Target: glycine cleavage system H protein, from bacteria.

Target sequence: MEKRYTQTHEWIALNESGSEGTVGITDFAQKEVTDVVFVELPKIGKRVPKGGEAAIIESVKAAFSIYAPMGGSVIAGNQALDSNPALLNQDPLGQGWIFRLKLDDPTEFSSLMDEKAYNAYLSDGGGQPGHG

Starting minibinder sequence: QRLRFEEEGVLEYSAFAPEESRRIYRIIDRLIEAQRRGDAPAANALRREFRRLRKLYTARARRRAAQ

Modelled complex:
């Protein structure tokens, strides 16, 4: 499934119908965050606008806000992160997913950076985790 | 400090009062050790304590900064 990216280093991947999105952080972001010790998952049913705070990652040095790449309501949080937050460091693009949204407007996906654009953004010095 | 708490979306634990920062760092060290030895009950207890204190100390730090 294609991932798209935000300037604050979240990724989102849509399901086959485009009605739901899975959200996590990029490999760049997990390196900047350092060792994750706790993740504050959003509650099921929470509504977040595009760019709204949905979760908090707490590392050995700081807490980082995680923003929703697209607007919607939370339908799942990755419960594996409760006992194994290091999944965010080990597999940020896969098993380290954080939450899922039922999307209000799936067309917002087209406004996000694809992988090529995101890599160009990182090369141009766009790399501060949690930066709004 | 590039990750100072006045920057949106990042809160550094060094922004707490000195004894609060020391306590948070000590809990983090103990949590890392419990995770490395596979002690899930100790790690879970430390995560709960960490979360409680981090939220409390965050609120205090924000009140101090608002003055």
């Amino acid at each position: 499934m294609e991932k798209r990216y935000t300037q604050t280093h979240e990724w989102i991947a849509l399901n086959e119908s485009g009605s739901e999105g899975t959200v996590g952080i990029t490999d760049f972001a997990q390196k900047e965050v350092t060792d994750v010790v706790f993740v504050e998952l959003p509650k099921i049913g929470k509504r977040v606008p595009k760019g709204g705070e949905a979760a908090i990652i707490e590392s050995v040095k700081a807490a980082f806000s995680i923003y929703a790449p697209m607007g919607g309501s939370v339908i799942a949080g990755n419960q594996a992160l409760d006992s194994n937050p290091a999944l965010l460091n080990q597999d940020p693009l896969g098993q380290g997913w954080i939450f899922r949204l039922k999307l209000d407007d799936p067309t917002e996906f087209s406004s996000l950076m694809d992988e090529k654009a995101y890599n160009a953004y990182l090369s141009d010095g766009g790399g501060q985790p949690g930066h709004g | 400090q590039r990750l100072r708490f006045e920057e949106e979306g990042v809160l550094e634990y060094s922004a707490f009062a000195p004894e609060e920062s020391r306590r948070i760092y000590r809990i983090i060290d103990r949590l890392i050790e419990a995770q490395r030895r596979g002690d899930a009950p100790a790690a879970n207890a430390l995560r709960r304590e960490f979360r409680r204190l981090r939220k409390l100390y965050t609120a205090r730090a924000r009140r101090r900064a608002a003055q």

All structures and outcomes here come from computed predictions, not from measurements of binding.

## Mutant 1: R54K

Binder Arg54, in helix 2, forms salt bridges with target Glu40 and Glu58 and rests against Glu58. What happens with lysine here?

Result: The mutant ranks lower than the starting design, which remains the current lead. No reliable binding pose emerges. Since the charge is kept, arginine's reach or broader hydrogen-bonding tip may matter in this design.

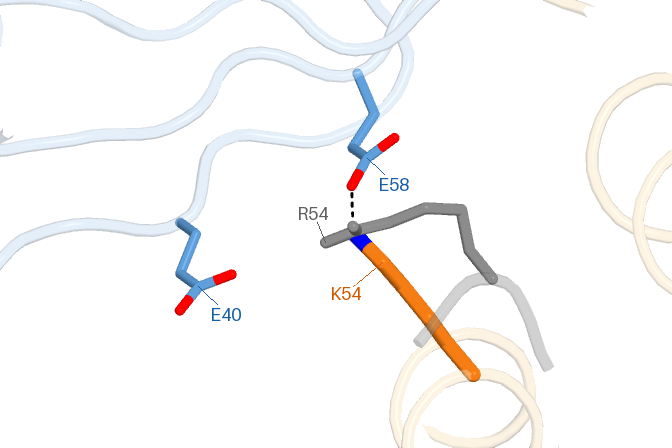
R54K, with the old side chain gray, the new one orange, and target Glu40 and Glu58 blue. These views use one predicted model apiece and draw its polar contacts as dashes; the discussion ignores those that don't recur across predictions.

## Mutant 2: R47Y

Binder Arg47, also in helix 2, only grazes target Asp82 and Ser83. How does tyrosine fare?

Result: Predicted affinity decreases. The binder cannot be placed with confidence, so contacts offer no explanation, though the ring's bulk or the lost charge could be responsible.

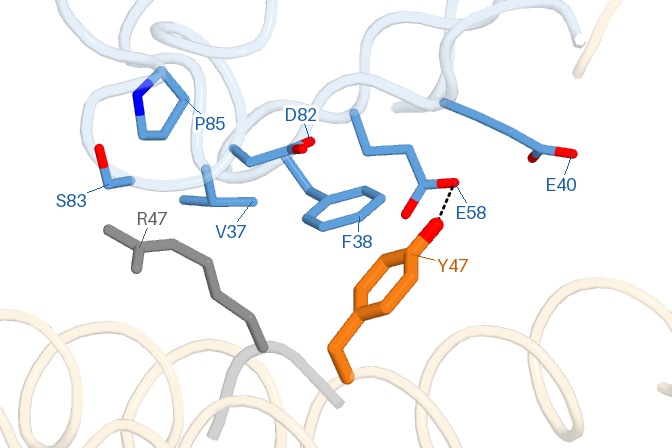
R47Y, with target residues including Phe38, Asp82 and Ser83.

## Mutant 3: R54N

What if short, neutral asparagine replaces binder Arg54, the partner of target Glu40 and Glu58?

Result: The replacement is predicted to be damaging, and the pose is uncertain. Asparagine cannot form salt bridges and is probably too short to span these glutamates.

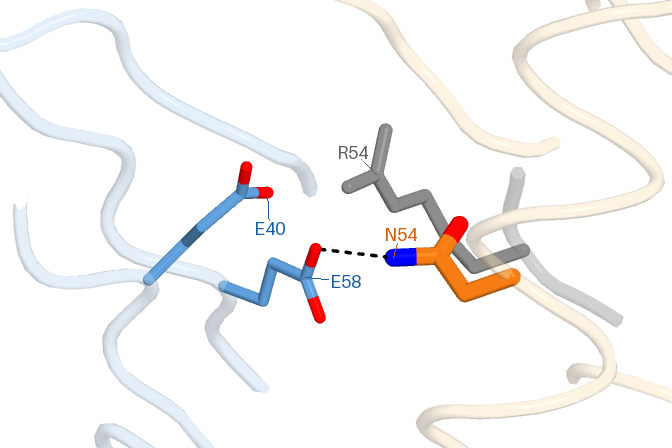
R54N, with target Glu40 and Glu58.

## Mutant 4: F50R

Binder Phe50, in helix 2, lies against target Glu58. What does a positive charge do here?

Result: This mutant ranks lower, with no dependable pose. The position may need the ring's flat packing surface more than a charge to complement the glutamate.

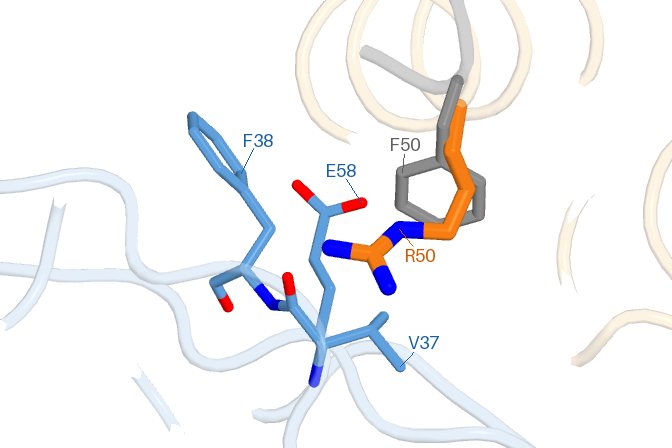
F50R overlaid on the earlier design's pose, with target Val37, Phe38 and Glu58.

## Mutant 5: V10I

Val10, in the binder's strand, sits against target Phe64. Does isoleucine's extra carbon matter?

Result: The replacement is predicted to be tolerated, and the current lead is unchanged. Isoleucine meets the same ring, suggesting that either branched hydrophobic residue suffices.

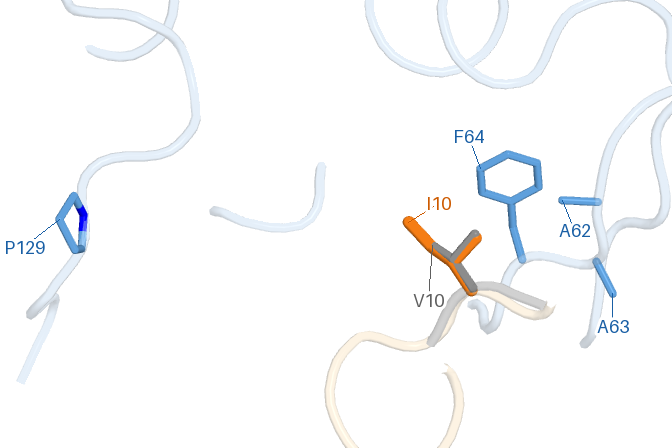
V10I, with target Ala62, Ala63, Phe64 and Pro129.

## Mutant 6: R54H

How does histidine perform in place of binder Arg54, which pairs with target Glu40 and Glu58?

Result: It ranks lower and yields no trustworthy pose. Shorter than arginine and mostly uncharged at neutral pH, histidine is probably a poor match for the two acids.

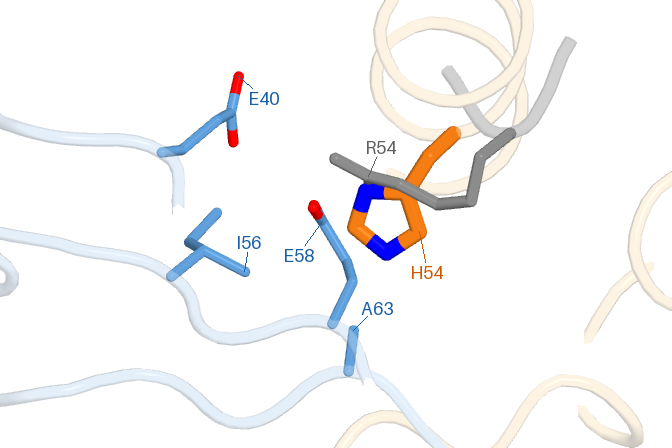
R54H, with target Glu40, Ile56, Glu58 and Ala63.

## Mutant 7: L11Y

Leu11, in the binder's strand, shares a backbone hydrogen bond with target Ala63. How does tyrosine compare?

Result: The rank is about the same, so leucine stays. Tyrosine keeps the bond and adds packing against Ala63 as the pose shifts, without evident net benefit.

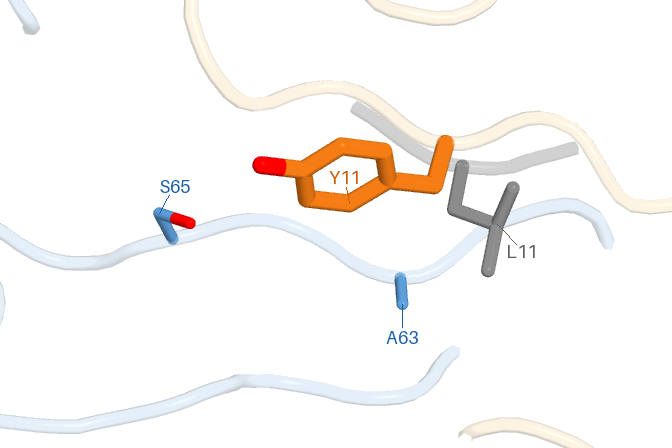
L11Y, with target Ala63 and Ser65.

## Mutant 8: L3M

Binder Leu3 lies in a loop and makes no lasting contact with the target. What does methionine change?

Result: Predicted affinity holds about steady, and leucine is kept. Methionine finds no consistent partner either, so this position probably contributes little to the interface.

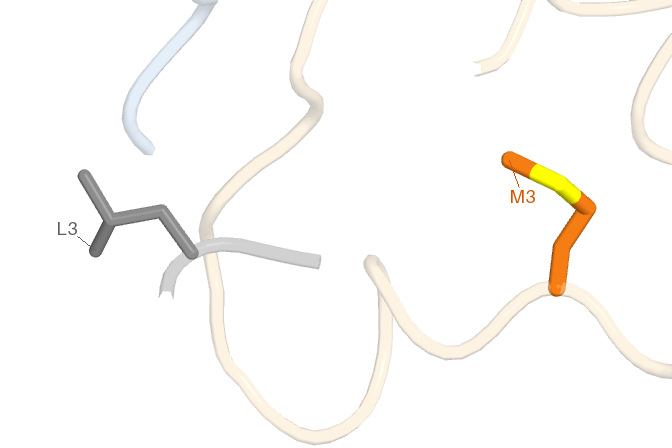
L3M, with the old binder overlaid on the new pose and no target residue near enough to draw.

## Mutant 9: L11I

Binder Leu11 meets target Ala63 backbone to backbone. What follows from swapping it for its isomer, isoleucine?

Result: The replacement is predicted to be advantageous, and this mutant becomes the current lead. Ile11 makes the same hydrogen bond, so its contacts do not explain the gain. Isoleucine branches close to the backbone and favors strands, which may steady the pairing with the target's strand.

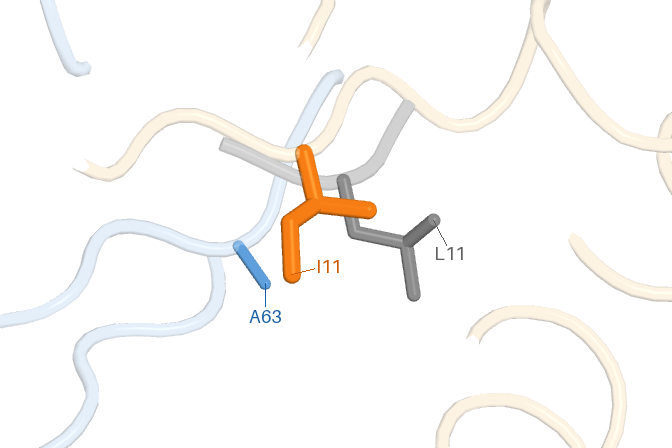
L11I, with target Ala63.

## Mutant 10: Y13M

Binder Tyr13, in the loop after the strand, hydrogen-bonds to target Glu58 and the backbones of Ser59 and Ala62. It also nestles against target Val60 through Ala63 and shares a backbone hydrogen bond with Lys61. What is the effect of methionine?

Result: Predicted affinity decreases sharply, and no reliable pose is found. Methionine lacks both the ring and the hydroxyl, which together probably anchor the binder at this target loop.

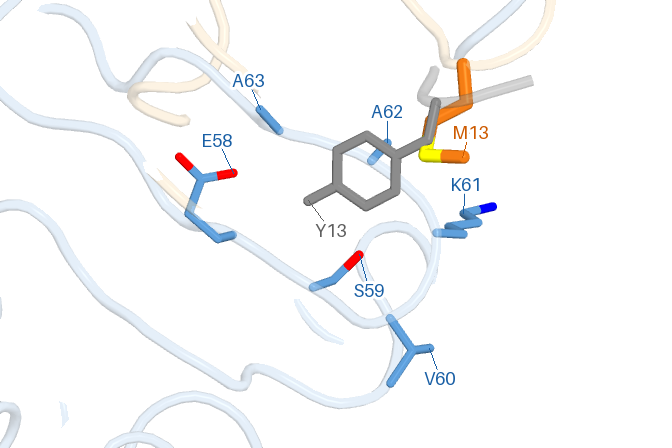
Y13M overlaid on the earlier design's pose, with target Glu58 through Ala63.

## Mutant 11: R47K

In the current lead, binder Arg47 leans on target Phe38. How does lysine, with the same charge and a smaller tip, compare?

Result: The mutant ranks far higher and becomes the current lead, carrying L11I+R47K. Lys47 still touches Phe38 and adds a hydrogen bond to the backbone of target Asp82. The pose shifts, bringing binder Leu31 and Phe50 onto Phe38, while binder Arg51 leaves that ring and binder Lys55 loses its salt bridge with target Glu40. The new bond and better hydrophobic cover of Phe38 plausibly outweigh those losses.

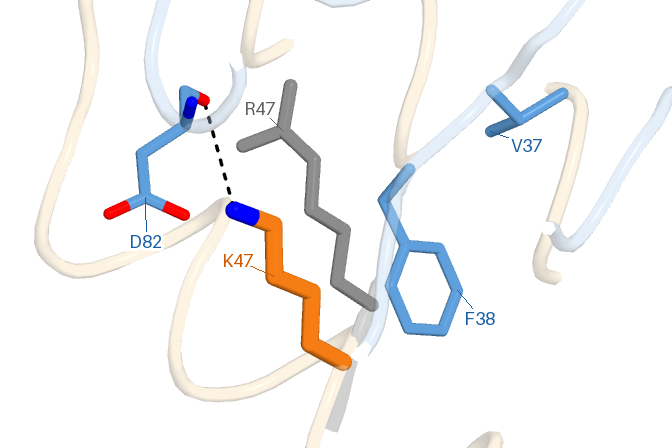
R47K, with target Val37, Phe38 and Asp82.

## Mutant 12: R54N

Binder Arg54 still forms salt bridges with target Glu40 and Glu58, and lies against Glu58 and Ala63. What does asparagine do in this setting?

Result: It is predicted to be severely damaging. Asn54 merely brushes Ala63, and the pose moves. Binder Glu12 gains a salt bridge with target Lys61, but binder Gly9, Ile11 and Tyr13 lose their hydrogen bonds to target Ser65, Ala63 and Glu58, respectively. A long, positive side chain here seems to help hold the wider interface in register.

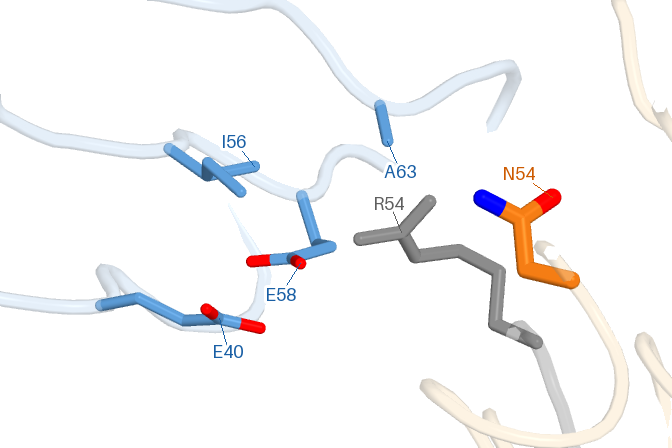
R54N, with target Glu40, Ile56, Glu58 and Ala63.

## Mutant 13: R54K

And if lysine takes the place of binder Arg54 beside target Glu40 and Glu58 in the current lead?

Result: The replacement is now predicted to be tolerated, though arginine stays. Lys54 keeps the packing and salt bridge with Glu58, but not the bridge with Glu40. Since R54K ranks lower in the starting design, one bridge may suffice only when the rest of the interface fits better.

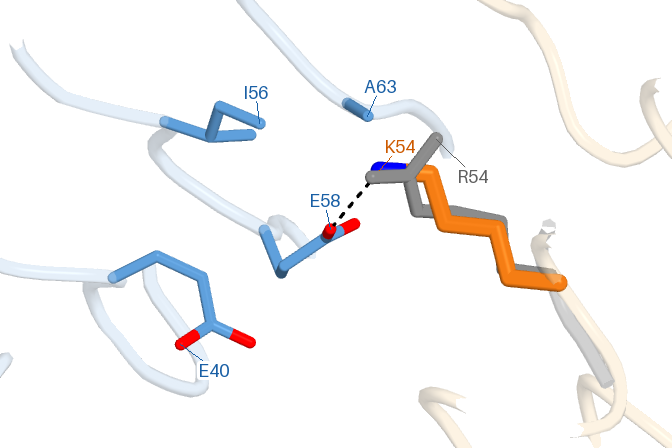
R54K, with target Glu40, Ile56, Glu58 and Ala63.

## Mutant 14: I11Y

Binder Ile11 pairs its backbone with that of target Ala63. How does tyrosine fare here now?

Result: The mutant ranks far lower. Tyr11 keeps the hydrogen bond and presses against Ala63, while binder Arg54 loses its packing with target Glu58. Tyrosine matches leucine in the starting design, so the drop may reflect both the loss of isoleucine's advantage and a pose less able to accommodate a ring.

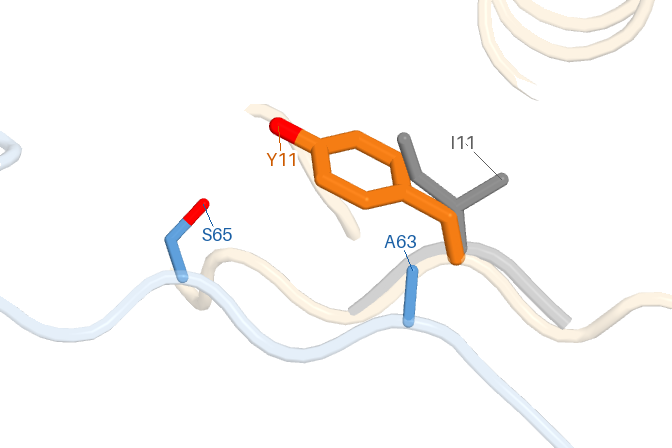
I11Y, with target Ala63 and Ser65.

## Mutant 15: Y13S

Binder Tyr13 contacts the target from Glu58 through Ala63. What happens with serine, a much smaller residue that also bears a hydroxyl?

Result: Predicted affinity decreases. Ser13 has no persistent target contact, and as the pose shifts, binder Gly9, Val10 and Ile11 lose their hold on target Ser65, Phe64 and Ala63. Binder Phe5 now meets Phe64, and binder Tyr25 touches target Val60 and hydrogen-bonds to target Asp35, perhaps compensating in part. Serine is likely too short to reach tyrosine's partners.

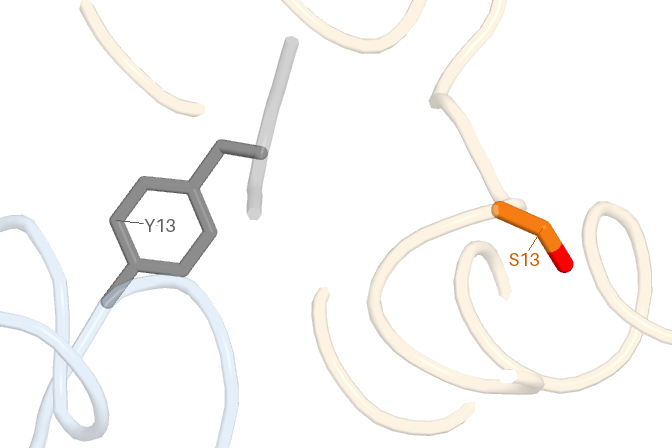
Y13S, with the old binder overlaid on the new pose and no target residue near enough to draw.

## Mutant 16: Q35M

Binder Gln35, in helix 1, hydrogen-bonds to the backbone of target Val37. Does nonpolar methionine make a difference?

Result: The rank is essentially unchanged, and glutamine is retained. Met35 rests on Val37, and binder Arg51 regains contact with target Phe38. The added packing may offset the lost hydrogen bond.

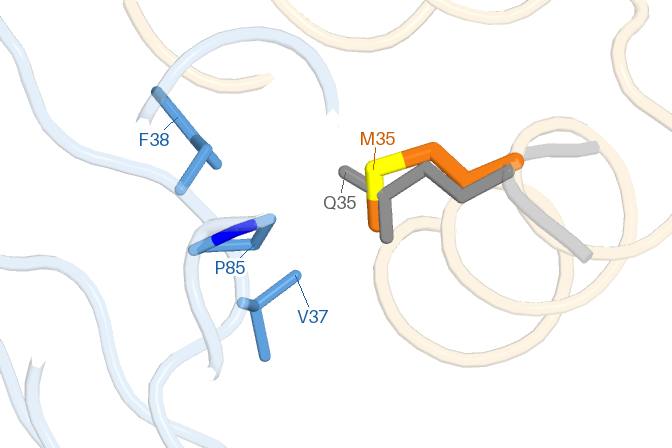
Q35M, with target Val37, Phe38 and Pro85.

## What the target wants from a binder

The best design overall carries L11I+R47K and ranks far higher than the start, with a confidently predicted interface.

Final sequence: QRLRFEEEGVIEYSAFAPEESRRIYRIIDRLIEAQRRGDAPAANALKREFRRLRKLYTARARRRAAQ

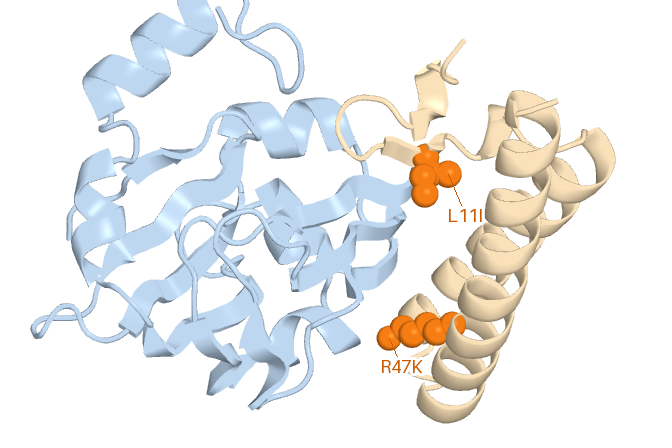
The final complex, with the target pale blue, the binder pale orange, and the side chains of binder Ile11 and Lys47 as orange spheres.

The predictions favor backbone pairing of binder Gly9 and Ile11 with target Ser65 and Ala63. Isoleucine is the best residue tried at binder position 11, while valine or isoleucine at 10 can cover target Phe64. Binder position 13 does best with tyrosine, whose ring and hydroxyl engage target Glu58 through Ala63.

In binder helix 2, the predictions favor lysine at 47 to reach target Phe38 and the Asp82 backbone, phenylalanine at 50 against Phe38 and Glu58, and a long, positive side chain at 54. Arginine there bridges target Glu40 and Glu58, and lysine matches its rank only alongside L11I+R47K. In helix 1, binder Ile28, Leu31 and Ile32 supply hydrophobic contact around target Val37, although no mutant tests them, and position 35 accepts glutamine or methionine.

The predictions argue against methionine or serine at binder position 13, tyrosine at 47, arginine at 50, asparagine or histidine at 54 and, in the final design, tyrosine at 11.